# A minibinder for anthranilate synthase, side chain by side chain

The target was component II of anthranilate synthase from Chloracidobacterium, the subunit that draws ammonia from glutamine for tryptophan biosynthesis.

Target sequence: MIVIVDNYDSFTFNLYQMLQMQTAEEVVVVRNDAVNLATLRDWRPTRIVLSPGPGRPDNPRDFGVCRDILLAATELAAPILGVCLGHQGIAVAYGGRAVQAPRIVHGKASEMVITADSPLFDGLPPRFAAMRYHSLVADEATLPDCLMVTARDAVEGIIMALQHRDWPVYGVQFHPESIGTPLGQRILANFLRC

Its binding site ran along a helix from Ser10 to Met21, flanked by Asp6, Tyr8, Asp9 and Arg31 on one side and by Tyr133 and the Ser178–Ile179 loop on the other. The binder, an 85-residue miniprotein, met this surface with helices 1 and 4.

Starting binder: RRRRRRRRLTPKNRFVLRGLAERIEEQVGSKNKDAVRKIMRILDRFLSGEGVVDLDELEEIIEIAEENGYYQFAESFQLFLQQVQ

Computed backbone of the complex, before any changes:
Amino acid sequence: MIVIVDNYDSFTFNLYQMLQMQTAEEVVVVRNDAVNLATLRDWRPTRIVLSPGPGRPDNPRDFGVCRDILLAATELAAPILGVCLGHQGIAVAYGGRAVQAPRIVHGKASEMVITADSPLFDGLPPRFAAMRYHSLVADEATLPDCLMVTARDAVEGIIMALQHRDWPVYGVQFHPESIGTPLGQRILANFLRC
Amino acid sequence: RRRRRRRRLTPKNRFVLRGLAERIEEQVGSKNKDAVRKIMRILDRFLSGEGVVDLDELEEIIEIAEENGYYQFAESFQLFLQQVQ
Repeated sequence: MIVIVDNYDSFTFNLYQMLQMQTAEEVVVVRNDAVNLATLRDWRPTRIVLSPGPGRPDNPRDFGVCRDILLAATELAAPILGVCLGHQGIAVAYGGRAVQAPRIVHGKASEMVITADSPLFDGLPPRFAAMRYHSLVADEATLPDCLMVTARDAVEGIIMALQHRDWPVYGVQFHPESIGTPLGQRILANFLRC
Repeated sequence: RRRRRRRRLTPKNRFVLRGLAERIEEQVGSKNKDAVRKIMRILDRFLSGEGVVDLDELEEIIEIAEENGYYQFAESFQLFLQQVQ
């Protein structure tokens, strides 16, 4: 079972559709306030996806169970992908901050530059287009040592992907589930192999 | 021909369409009642009975969403259109 933890996002069902068409495993969608960590443990998910969403990753009302999942990552032993809000929440859960982006992005494709090896980007060109919908970013100045930057935008060098150095926890600021991210299906396929 | 533009909903596609309908009503229903009402009337027809999607009306939903600035929902319905064809 692959679990998408839904942070009340407009794109949650794009994530569902793109994952479900690439796997025989059941993909389920559960809202961040409709399940607790004990229930997730009992489900024994093979992978967990933390969806985009409105709000802030440091606000428990906005992020729900997602913080508990990240803090229990080794116990759950399932690869975790955080998208947009979920990506920001990875930085926050491990001791960093999310801050206002230099520029609010309302559905604009940007060029991504891969800056370190990651299973998520296996087989991708070193530069690729990805869609962005965000006002917050992971703060590089407070980024925890356990996290490694794996992609940046080409223009401002803003962190666009990160990964835990030891655990299968991955984040992308951009939207692999958007039509405006042509290689997004490949990124999600790579995650299913992590 | 108009009959070639209809598709029966699978259980998975019905789940997706219900999810989208619920999310639109939650996130934009109070902000633009006319646009949401138009979209919801069409979705309710698709989800009624055995579940049948009219591709022309689905394209109309996409157009309404784009015209009202609901770009993420428009993308979701565009992906759904690809899946149901």

All structures and binding effects here were computed rather than measured. Each variant was compared with the parent sequence, meaning the best design up to that point.

## Helix 1 and the tip of helix 4

Under Arg23→Tyr + Val84→Ile, predicted affinity went up. The binder's Arg23 had formed a salt bridge with the target's Asp6, but also sat near the like-charged Arg31. Tyrosine gave up the bridge, removed that repulsion and packed against the target's Tyr8, Asp9 and Ser10. Position 84 made no steady contact either way, so tyrosine was the likelier contributor, though the mutations were not separated here. Both were carried forward.

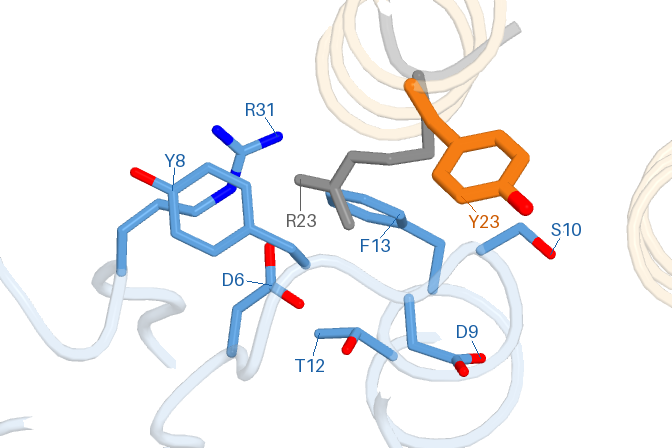
Arg23→Tyr near the target's Asp6, Tyr8, Asp9 and Arg31, with the old side chain gray, the new one orange and target residues blue. Throughout, dashed lines are the polar contacts of just the one model drawn; the text goes by what most predictions agree on, which may be fewer bonds.

Gln83→Met probably made a better binder, according to the prediction. Near the end of helix 4, glutamine had only grazed the target's Gln17 and Met21. Methionine settled against both, suggesting that this patch suited a flexible, nonpolar side chain. It joined the parent sequence.

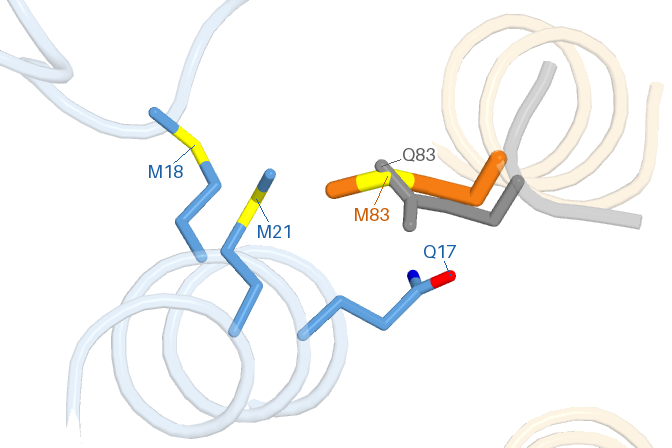
Gln83→Met beside the target's Gln17, Met18 and Met21.

The Leu20→Met + Glu26→Asp variant fell far short of the parent in modelled binding. The binder's Leu20 had rested on the target's Ser10 and Phe13, whereas methionine hardly reached Phe13. Asp26 kept the salt bridge to the target's Arg31, making lost packing the more plausible cause.

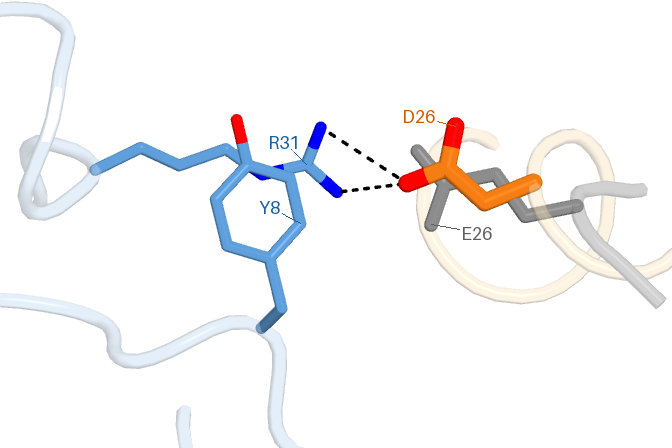
Glu26→Asp with the target's Tyr8 and Arg31.

After Leu20→Ile + Met83→Gln, the binder was predicted to hold on much more loosely. Isoleucine, which branches closer to the backbone than leucine, lost the target's Ser10 and only brushed Phe13. Gln83 undid the earlier gain and let go of the target's Met21, so both mutations may have contributed.

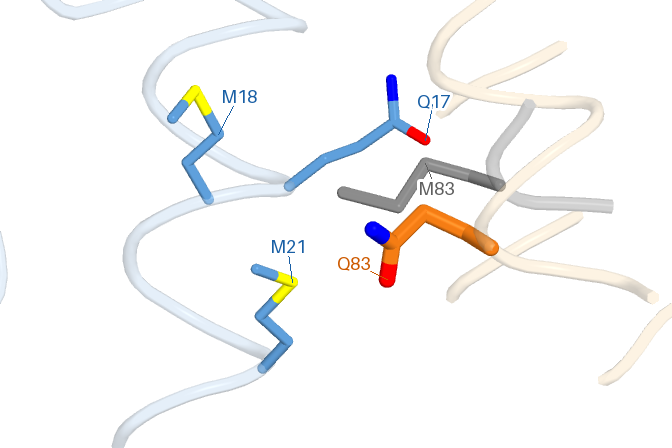
Met83→Gln beside the target's Gln17, Met18 and Met21.

## The polar center of the interface

Introduced together, Tyr23→Arg + Glu75→Asp were neutral for computed binding. Arg23 recovered its salt bridge to the target's Asp6, along with its uncomfortable proximity to Arg31. On helix 4, Asp75 preserved glutamate's hydrogen bonds to the target's Tyr133, Ser178 and Ile179 backbone. The tie could have reflected either two harmless changes or opposing effects, and the parent stayed in place.

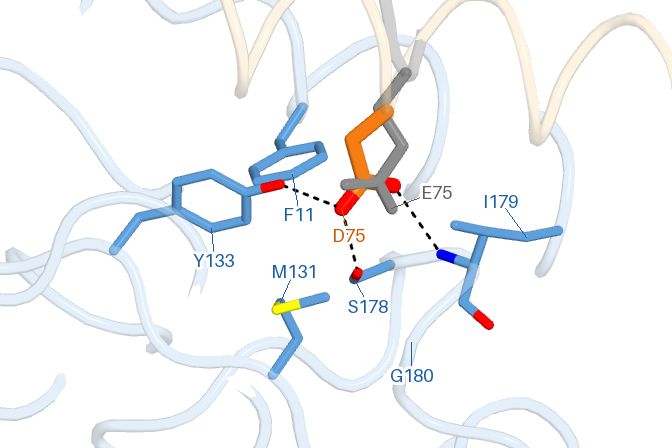
Glu75→Asp among the target's Phe11, Tyr133, Ser178 and Ile179.

With Gln72→Arg, predicted affinity held steady. A hydrogen bond to the target's Asp9 became a salt bridge, and packing on Phe11 and Tyr133 survived. However, the binder's Leu20 and Ser76 lost their contacts with the target's Ser10, perhaps cancelling any benefit. Gln72 was retained.

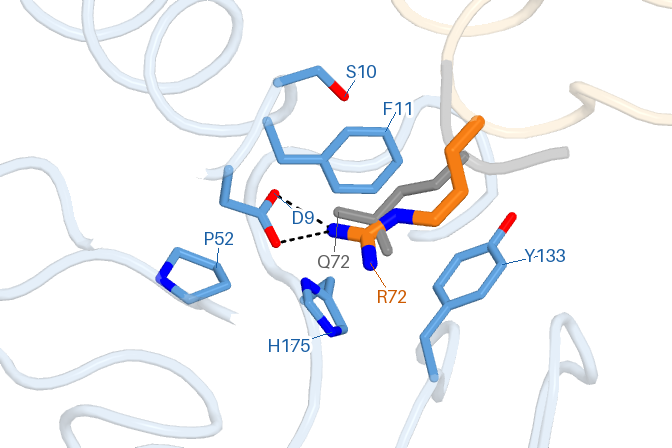
Gln72→Arg near the target's Asp9, Phe11 and Tyr133.

Tyr23→Met came out as a probably much weaker binder. The tyrosine ring had covered the target's Tyr8, Asp9 and Ser10, while methionine touched only Phe13. Hydrogen bonds from the binder's Gln72 and Ser76 disappeared too, hinting that position 23 helped seat both helices.

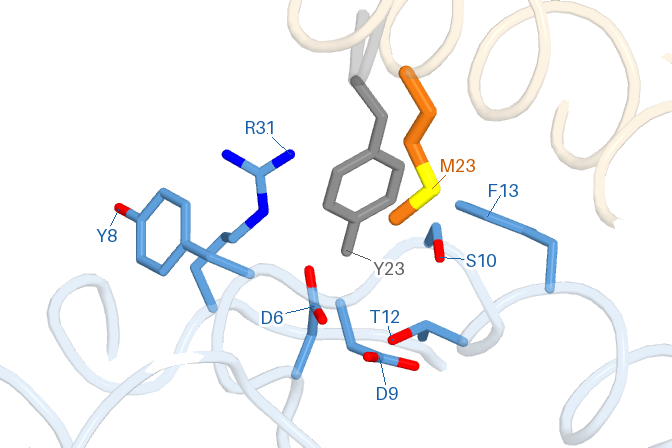
Tyr23→Met with the target's Tyr8, Asp9, Ser10 and Phe13.

The Glu75→Ile variant badly underperformed the parent in predicted binding and had no reliable bound arrangement. The binder's glutamate had hydrogen-bonded to the target's Tyr133, Ser178 and Ile179 backbone. Isoleucine cannot accept such bonds and presumably left those partners unsatisfied.

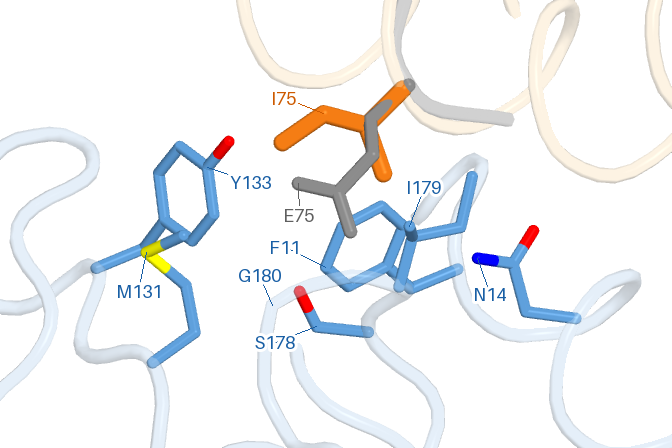
Glu75→Ile laid onto the parent's pose, near the target's Tyr133, Ser178 and Ile179.

After Ser76→Asn, the modelled grip was far looser, and the binder's placement became uncertain. Its small serine had hydrogen-bonded to the target's Asn14 and to both the side chain and backbone of Ser10. Asparagine is polar too, but may have been too bulky for so close an approach.

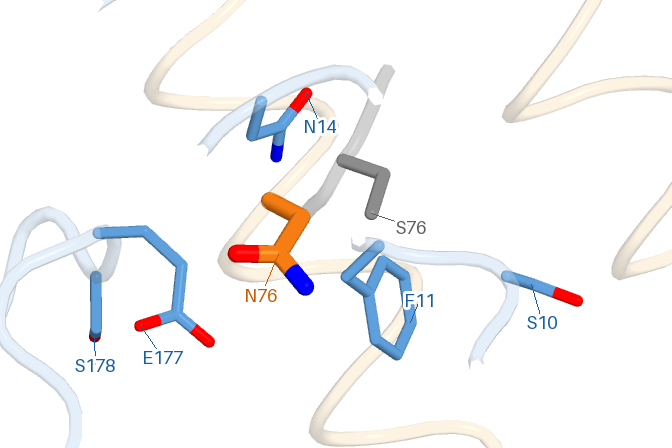
Ser76→Asn beside the target's Ser10, Phe11 and Asn14.

## Contacts around Phe13 and the Ile179 loop

Leu20→Asn + Glu22→His was a major setback for predicted binding, leaving no dependable model of the complex. The binder's Glu22 had only skimmed the target's Arg31, whereas Leu20 had packed on Ser10 and Phe13. A polar amide against the phenylalanine ring seemed the greater liability, although losing the negative charge could also have mattered.

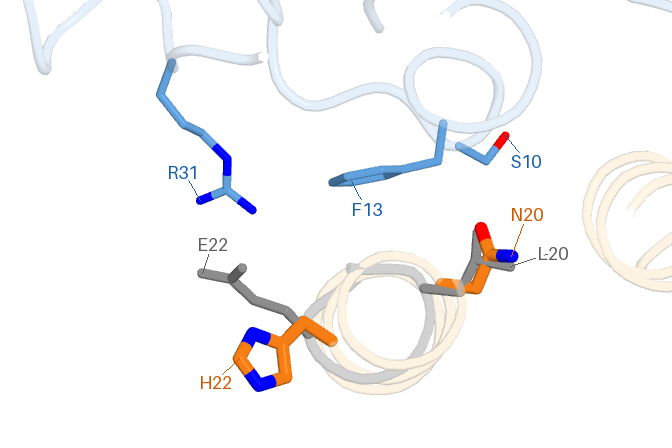
Leu20→Asn + Glu22→His near the target's Ser10, Phe13 and Arg31.

Under Glu75→Asp alone, computed affinity rose. The shorter acid kept its hydrogen bonds to the target's Ser178 and Ile179 backbone and traded one to Tyr133 for one to Asn14. The binder's Gln72, Phe73 and Gln78 gained contacts, suggesting a snugger seat for helix 4, though Glu26 lost its salt bridge. In hindsight, Arg23 had probably masked this benefit in the earlier pairing. Asp75 entered the parent sequence.

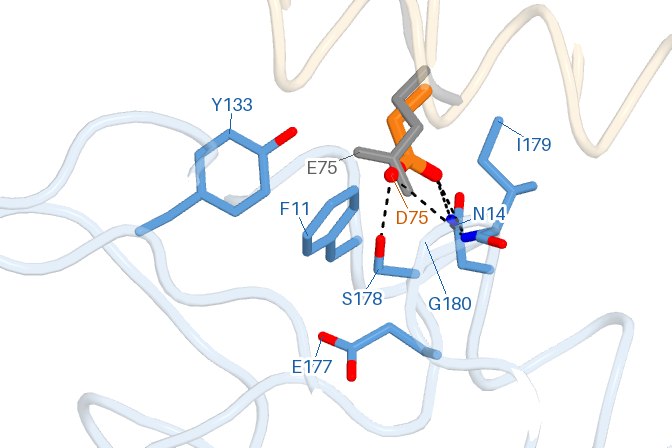
Glu75→Asp with the target's Asn14, Tyr133, Ser178 and Ile179.

## The packing faces of both helices

For Tyr71→Lys + Phe73→Met, the prediction was a probably much poorer binder with no clear docking position. The binder's Tyr71 had made a backbone hydrogen bond to the target's Tyr133, and Phe73 had leaned on Ser10. Those modest contacts did not explain so large a drop; the rings may also have supported the binder's own fold.

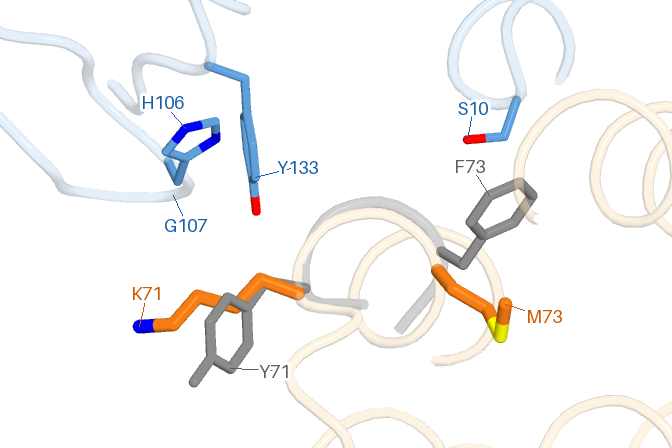
Tyr71→Lys + Phe73→Met laid onto the parent's pose, near the target's Ser10, His106 and Tyr133.

The Leu79→Ala variant trailed far behind the parent in computed binding and could not be placed with confidence. The binder's leucine had spanned the target's Asn14, Met18 and Ile179, linking helix to loop. Alanine's lone methyl group likely left a gap there.

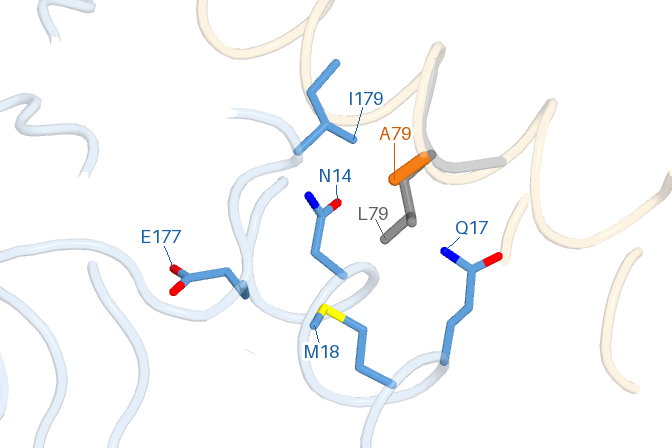
Leu79→Ala laid onto the parent's pose, among the target's Asn14, Met18 and Ile179.

After Leu20→Val + Tyr23→Val, the binder was expected to cling far less tightly. In the current parent, Tyr23 hydrogen-bonded to the target's Asp6 and Arg31 while packing on Tyr8, Asp9 and Phe13. Val23 reached only Ser10, and Val20 scarcely met Phe13. Both seemed too short, and the binder's Asp75 also lost hydrogen bonds.

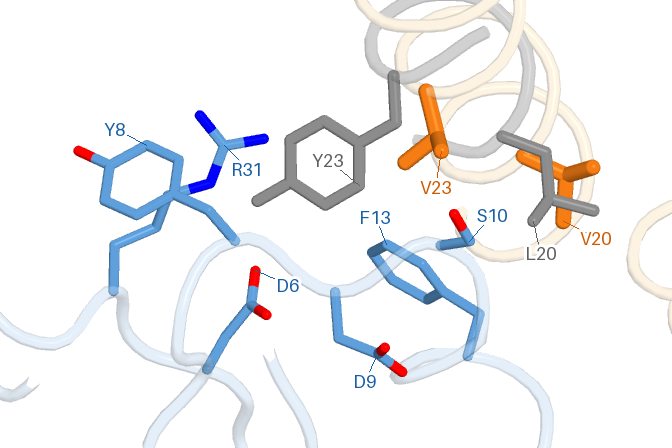
Leu20→Val + Tyr23→Val with the target's Asp6, Tyr8, Ser10, Phe13 and Arg31.

Introduced on helix 4, Gln78→Trp was a severe setback for modelled binding, with no trustworthy bound structure. The binder's glutamine had rested against the target's Ile179. Tryptophan offered more nonpolar surface, but its large, rigid ring may not have fitted beside the loop.

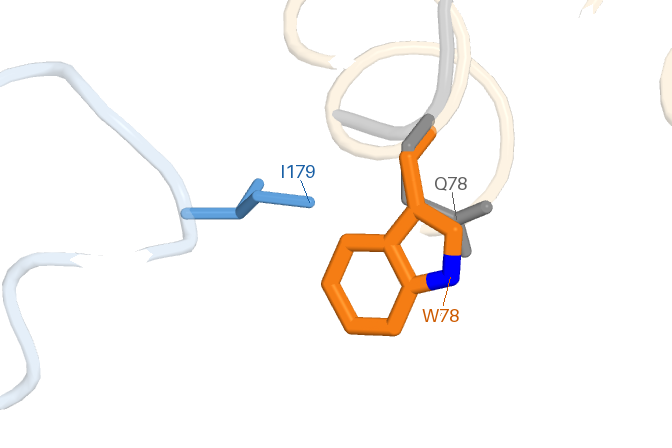
Gln78→Trp laid onto the parent's pose, next to the target's Ile179.

Under Leu20→Ala, predicted affinity dropped steeply and no convincing complex emerged. Alanine presumably could not replace leucine's packing on the target's Ser10 and Phe13. This single mutation showed that changing position 20 was enough to undermine the modelled interface.

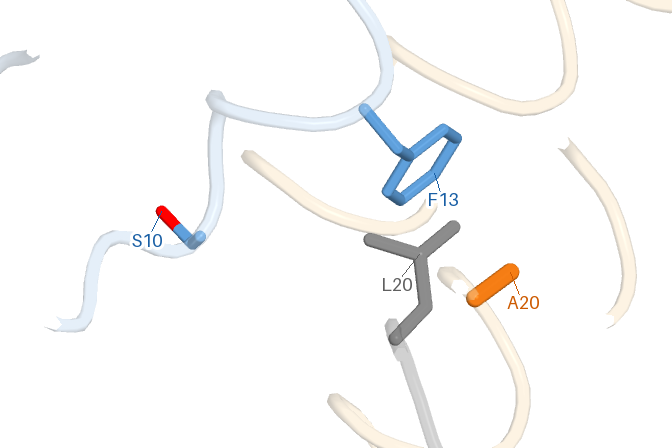
Leu20→Ala opposite the target's Ser10 and Phe13.

## The interface as a whole

The best design combined Arg23→Tyr + Glu75→Asp + Gln83→Met + Val84→Ile. It was predicted to bind far better than the starting sequence, with a confidently modelled interface.

Final binder: RRRRRRRRLTPKNRFVLRGLAEYIEEQVGSKNKDAVRKIMRILDRFLSGEGVVDLDELEEIIEIAEENGYYQFADSFQLFLQMIQ

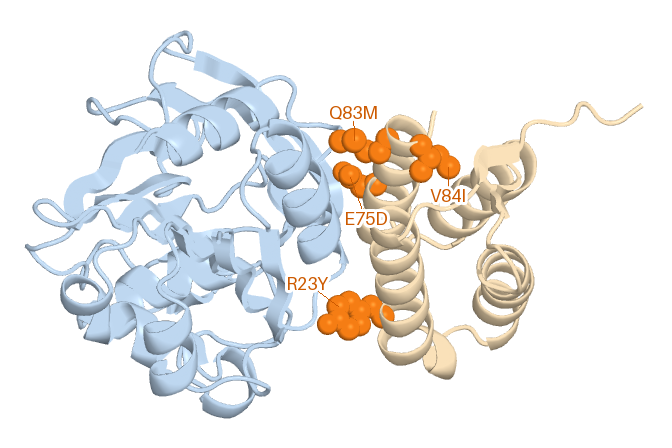
The final complex, with the target pale blue, the binder pale orange and side chains that differ from the start as orange spheres.

On helix 1, the predictions favored leucine at binder position 20, against the target's Ser10 and Phe13, and tyrosine at 23, offering a ring for packing and a hydroxyl for Asp6 and Arg31. On helix 4, they favored a short acid at 75 for the target's Ser178–Ile179 loop, a small serine at 76 for Ser10 and Asn14, and nonpolar reach from Leu79 and Met83 toward Met18 and Met21. Binder position 72 accepted glutamine or arginine.

The predictions argued against replacing the binder's Leu20, putting methionine at 23, making 75 nonpolar, shrinking 79, adding bulk at 76 or 78, or removing the rings at 71 and 73 together. Variants that gained salt bridges brought no net predicted benefit; this target appeared to reward close packing and well-placed hydrogen bonds.